# Tuning a minibinder against a PadR regulator

The target was a PadR family transcriptional regulator from Blautia, possibly a single domain of the full protein. Its binding site spanned helices, strands and nearby loops, mixing tyrosines and small side chains with charged ones.

Target sequence: MPKYCEKYKKGSLEMLFLKLLSEGDFYGYELAKLFNHLSDNVITLSAGNMYPTLYKLEEKGYIRSYEKTVGKRMKRVYYHLTEEGRKELQEMLEDYERVVNATNAILNFRKEELKEMIL

The starting minibinder, 94 residues long: SSSSASSRRVRELLERFSSFVRRARELLEAGASLEALVEAAYRMFVGPASEASAEELEEVRDRIEDMIRDIEDPRLRSIARVFIFVLEAAADEQ

Structure prediction before any mutation:
Amino acid sequence: MPKYCEKYKKGSLEMLFLKLLSEGDFYGYELAKLFNHLSDNVITLSAGNMYPTLYKLEEKGYIRSYEKTVGKRMKRVYYHLTEEGRKELQEMLEDYERVVNATNAILNFRKEELKEMIL
Amino acid sequence: SSSSASSRRVRELLERFSSFVRRARELLEAGASLEALVEAAYRMFVGPASEASAEELEEVRDRIEDMIRDIEDPRLRSIARVFIFVLEAAADEQ
Repeated sequence: MPKYCEKYKKGSLEMLFLKLLSEGDFYGYELAKLFNHLSDNVITLSAGNMYPTLYKLEEKGYIRSYEKTVGKRMKRVYYHLTEEGRKELQEMLEDYERVVNATNAILNFRKEELKEMIL
Repeated sequence: SSSSASSRRVRELLERFSSFVRRARELLEAGASLEALVEAAYRMFVGPASEASAEELEEVRDRIEDMIRDIEDPRLRSIARVFIFVLEAAADEQ
């Protein structure tokens, strides 16, 4: 397990859940599978961080849950991104982009650039 | 009863769920952390669930879903959902 991945992914979980739900409705275990697969297991979900996060998002009104019968009798609870959640996601993505760009600018800085700045 | 090992396992899994939810309700009212209780539910249930057959997992899952409908407290529902998560994960590994 990479040493620092847990540290750097902290705080992004709500945004990532809302992003996945912007693509469609999913039930809990399905979300976890999709999350782990897309991140190549770099950002792994456990029940311990998943359901408290979903509860908070629902409490804030960004998602809602509903029951759906799949097949003949299988009952599953699906999560749906609300319009308020969609607006919040847009703001989160914009702020994330700003931080990523700022971070990359600092990480890509080299001393040779000081000469080019004429300062 | 002289029920099969399968019936005994289903009964044991359901008893673990019911006992945990009852205790969790008391702990939530006393101010316990939702996150801590969710983690405890997972840790306690993953082992027993991993030993169950696909048929046992399906039966337990269906009955737990019915029991969750009767839970009014959203925090307690979140804790109870962990059991469904574990059962679905165990079934997927088969």

All structures and outcomes here were computed rather than measured, so they remain unverified predictions. Each mutant was made from the best design so far, called the template.

## 1. R81Y

In mutant R81Y, predicted binding was greatly diminished. Arg81, on binder helix 4, had rested against the target's Tyr51 and Val77. The tyrosine mutant could not be placed reliably, so it is only an inference that a rigid ring suited this spot less than a long, flexible, charged chain.

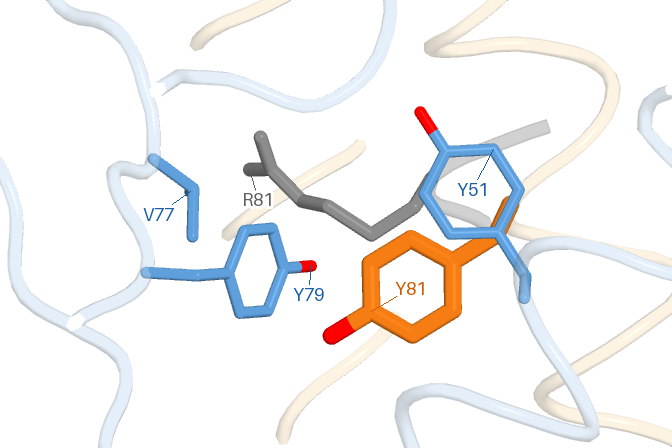
R81Y near target Tyr51, Val77 and Tyr79, with the old side chain gray, the new one orange and target residues blue. The close-ups each come from a single predicted structure, whose polar contacts are dashed; some don't hold up in repeat predictions, and the text doesn't count them.

## 2. E35F

Where E35F was made, expected affinity fell sharply. Glu35, on binder helix 2, had lain against the target's Pro52. A phenyl ring can stack well on proline, but this mutant gave no dependable bound structure, leaving the cause unclear.

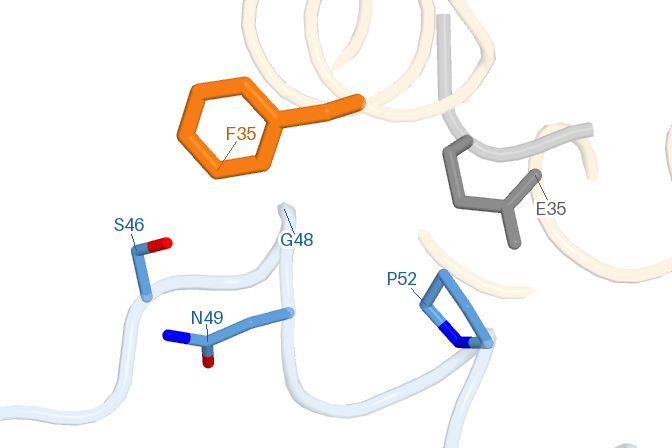
E35F near target Ser46, Gly48, Asn49 and Pro52.

## 3. F85L

Next came F85L, and predicted affinity worsened. Phe85, on binder helix 4, had nestled among the target's Tyr29, Ala32, Met50 and Tyr51. The mutant's placement was uncertain; leucine, though also hydrophobic, probably could not fill this patch as a broad ring did.

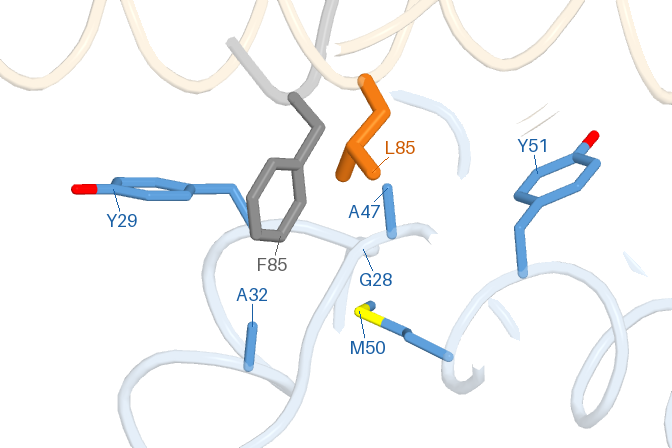
F85L among target Gly28, Tyr29, Ala32, Ala47, Met50 and Tyr51.

## 4. R16I

Against the template, R16I ranked higher for predicted binding. Neither arginine nor isoleucine at this spot on binder helix 1 touched the target consistently, so the contacts did not explain the gain. R16I was carried forward.

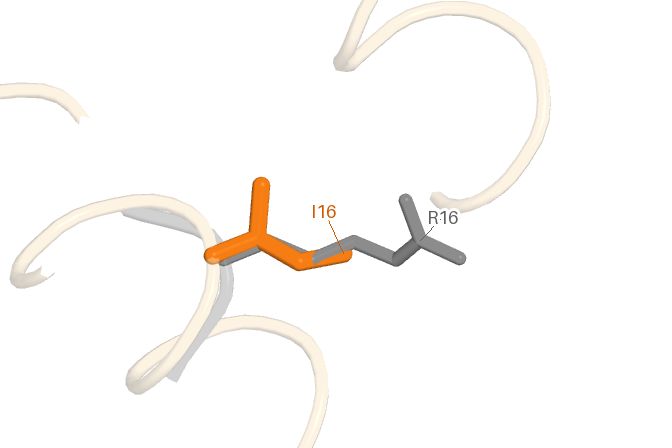
R16I, with no target residue close enough to draw.

## 5. E65K

Mutant E65K showed diminished binding in the model. Glu65, on binder helix 3, had sat near another negative charge, the target's Glu67. Lysine formed a salt bridge there, as did binder Arg61, but binder Arg69 lost its own bridge to Glu67 and binder Glu35 left the target's Pro52. That reshuffling may have outweighed the new charge pairs.

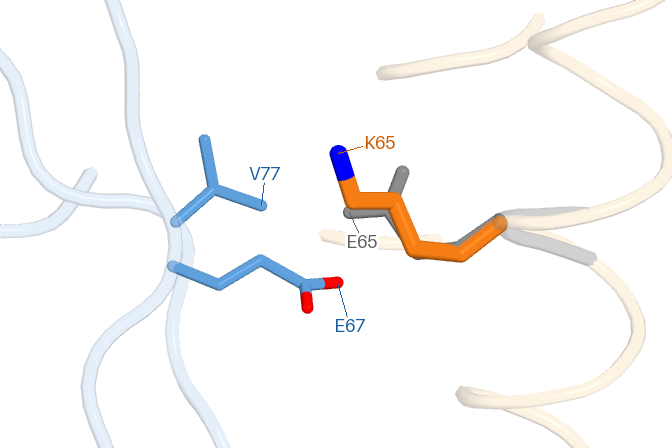
E65K near target Glu67 and Val77, with the old binder laid onto the new pose.

## 6. E88P

With E88P, computed affinity dropped steeply. Glu88, on binder helix 4, had touched the target's Tyr27 and Tyr29 and formed a salt bridge with its Arg76. No trustworthy complex emerged. Proline removes the charge and tends to break helices, and either could have mattered.

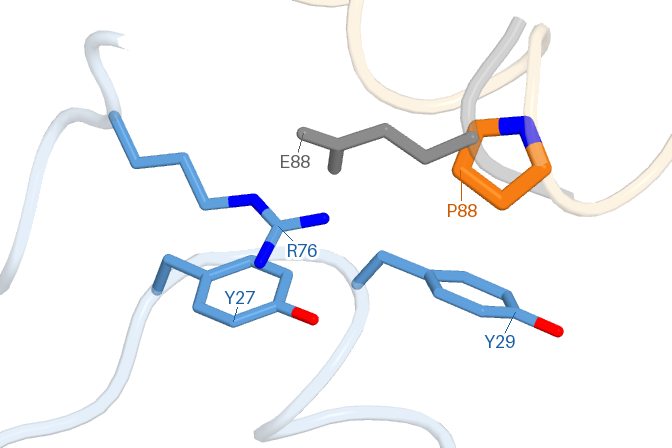
E88P near target Tyr27, Tyr29 and Arg76, with the mutant laid onto the earlier design's pose.

## 7. E88I

E88I followed, and predicted affinity worsened greatly. Isoleucine fits a helix better than proline, yet the binder again lacked a convincing placement. Both mutants had removed the acid facing the target's Arg76, suggesting that a hydrophobic side chain could not replace that pairing.

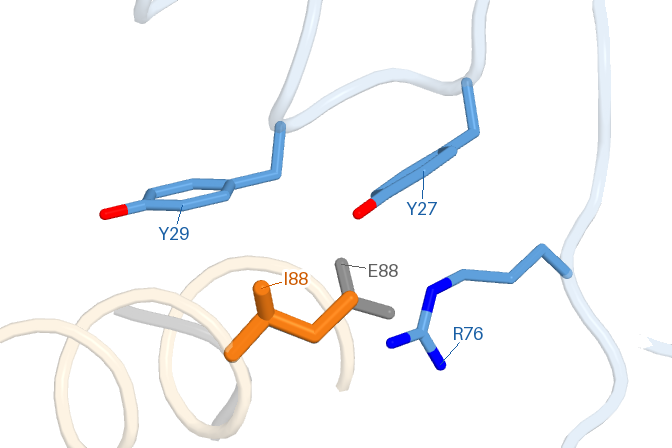
E88I near target Tyr27, Tyr29 and Arg76.

## 8. E35S

Compared with the template, E35S ranked far lower for modelled binding. Where glutamate had leaned on the target's Pro52, serine only grazed it and Gly48. Binder Leu34 lost target Tyr55 and binder Glu88 lost target Tyr29, although contacts formed elsewhere. Since phenylalanine also fared badly, glutamate's charge or flexible reach may have been important.

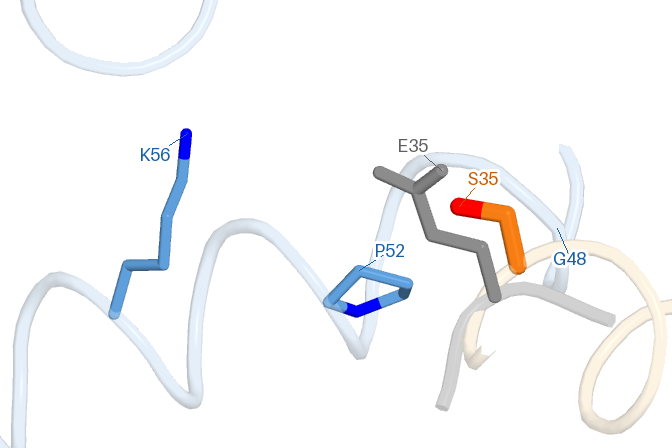
E35S near target Gly48, Pro52 and Lys56.

## 9. E88D

In mutant E88D, predicted binding was greatly enhanced. Aspartate, one carbon shorter, gave up the target's Tyr27 but kept Tyr29 and the Arg76 salt bridge. Binder Val38 and Phe85 gained contact with target Tyr51 and Gly28, respectively, and binder Arg81 gained a hydrogen bond to target Tyr79. The shorter acid perhaps let helix 4 settle more snugly. E88D joined R16I in the template.

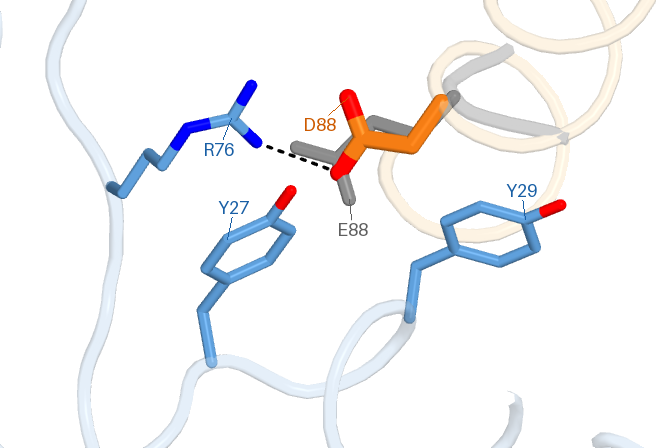
E88D near target Tyr27, Tyr29 and Arg76.

## 10. S78A

Where S78A was made, expected affinity was roughly preserved. Ser78, on binder helix 4, had hydrogen-bonded to the backbone of target Tyr51, whereas alanine only brushed Tyr51 and Tyr55. The contacts just gained by binder Val38 and Arg81 also went. Serine's hydrogen bond thus seemed dispensable, but the template stayed unchanged.

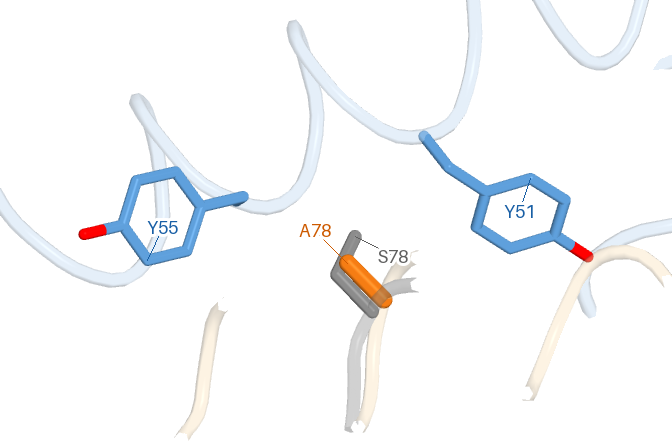
S78A beside target Tyr51 and Tyr55.

## 11. R81N

Next was R81N, and computed affinity worsened. In this template, binder Arg81 lay against the target's Tyr51 and hydrogen-bonded to its Ser65 and Tyr79. Asparagine kept only the Tyr51 contact, probably for lack of reach. Binder Asp88 also lost its salt bridge to target Arg76.

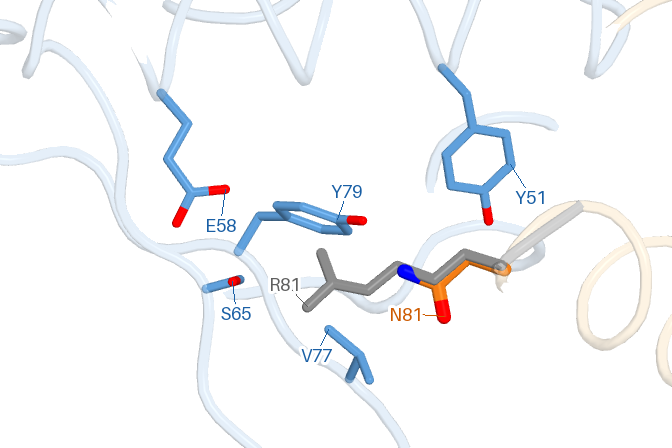
R81N near target Tyr51, Glu58, Ser65, Val77 and Tyr79.

## 12. D92L

Set against the template, D92L ranked lower for predicted binding. Asp92, on binder helix 4, had touched and hydrogen-bonded to the target's Tyr29 while forming a salt bridge with its Lys33. Leucine still met Tyr29 but made neither polar link, and binder Asp88 parted from target Arg76. A new hydrogen bond from binder Glu93 to Tyr29 apparently did not compensate.

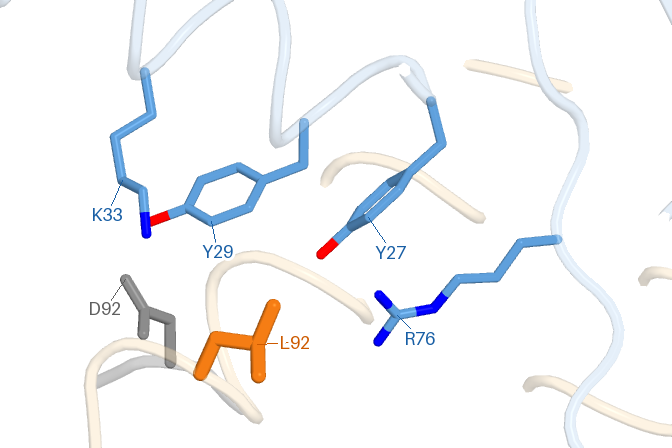
D92L near target Tyr27, Tyr29, Lys33 and Arg76.

## 13. S78G

Mutant S78G showed greatly diminished binding in the model. Glycine lost serine's hydrogen bond and scarcely reached the target's Tyr51. The losses seen with alanine recurred, and binder Asp88's bridge to target Arg76 broke too. Since alanine was tolerated, glycine's flexibility and missing side chain may have loosened helix 4.

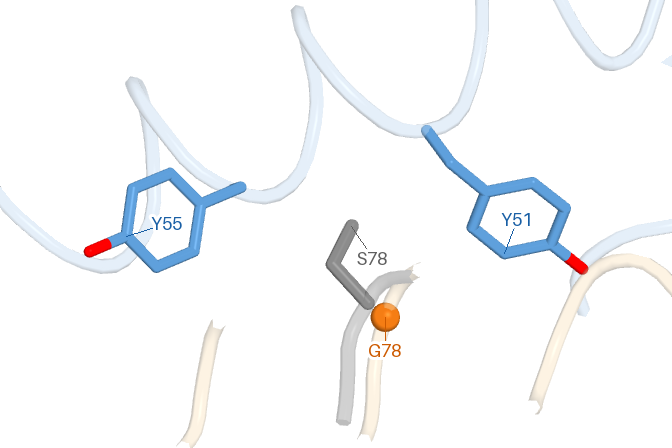
S78G beside target Tyr51 and Tyr55.

## 14. D92Y

With D92Y, expected affinity declined. Tyrosine lay against the target's Tyr29 and Lys33 without aspartate's hydrogen bond or salt bridge, and binder Asp88 again lost target Arg76. As with leucine, added bulk seemed a poor trade for negative charge.

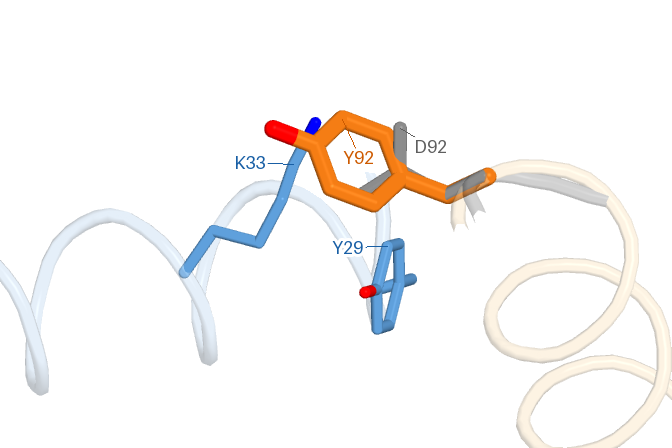
D92Y beside target Tyr29 and Lys33.

## 15. S78T

Then came S78T, and predicted affinity improved. Threonine traded serine's hydrogen bond for close contact with the target's Tyr51 and Tyr55. Its extra methyl group plausibly filled space that smaller residues left open. The gain came although binder Leu34 lost target Pro52 and binder Arg81 lost its bond to target Tyr79. S78T was carried forward.

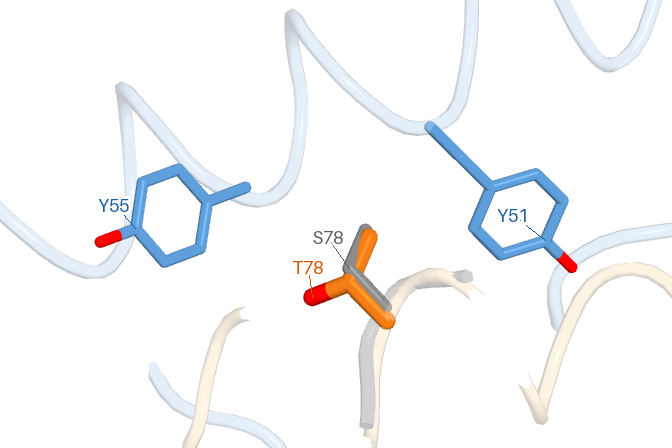
S78T beside target Tyr51 and Tyr55.

## 16. V38A

Against the template, V38A ranked about equally for computed binding. Val38, on binder helix 2, had touched the target's Gly48 and Pro52; alanine kept only Pro52. Binder Glu39 gained a hydrogen bond to the Gly48 backbone, and binder Leu34 and Arg81 regained the contacts lost with S78T, perhaps offsetting the smaller side chain. The template kept valine.

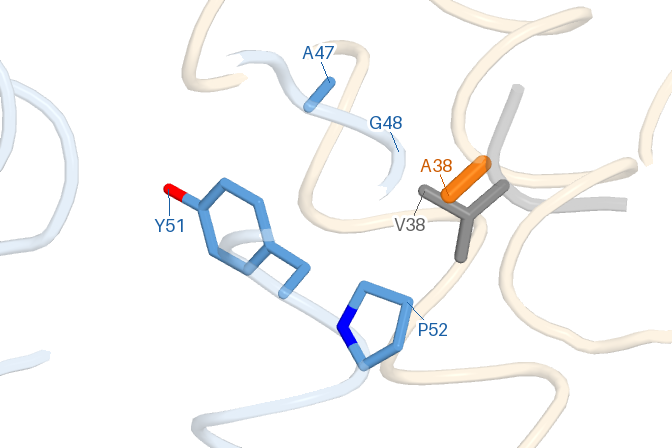
V38A near target Ala47, Gly48, Tyr51 and Pro52.

## What this target wants from a binder

The best design carried R16I+S78T+E88D. It ranked far above the start for predicted binding, and its interface was modelled with confidence.

Final sequence: SSSSASSRRVRELLEIFSSFVRRARELLEAGASLEALVEAAYRMFVGPASEASAEELEEVRDRIEDMIRDIEDPRLRTIARVFIFVLDAAADEQ

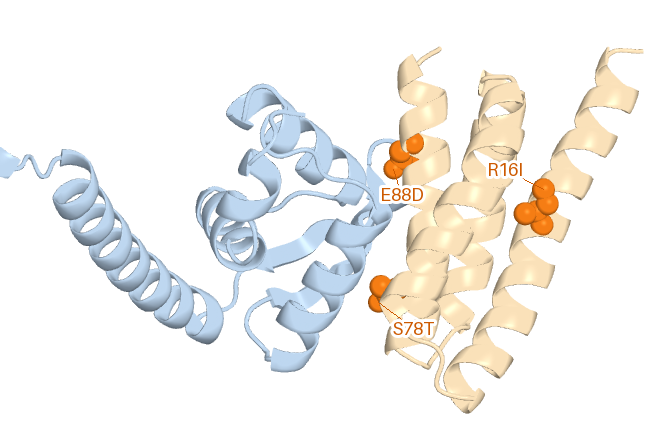
The final complex, with the target pale blue, the binder pale orange and the R16I+S78T+E88D side chains as orange spheres.

The predictions favored an interface carried mainly by binder helix 4. It did best with aromatic Phe85 in the patch between target Tyr29 and Tyr51, small, branched Thr78 against target Tyr51 and Tyr55, and long Arg81 reaching along target Tyr51 to Ser65. Short acids suited the target's positive charges: Asp88 for Arg76, and Asp92 for Lys33 as well as Tyr29.

On binder helix 2, the predictions favored Glu35 beside target Pro52 and accepted valine or alanine at 38. Away from the interface, they preferred isoleucine at 16 for reasons the contacts did not show.

They argued against removing the binder's acids at 35, 88 or 92, putting glycine at 78 or proline at 88, shrinking Phe85 to leucine, or swapping Arg81 for tyrosine or asparagine. Even reversing the charge at 65, which relieved an apparent repulsion, lowered predicted binding.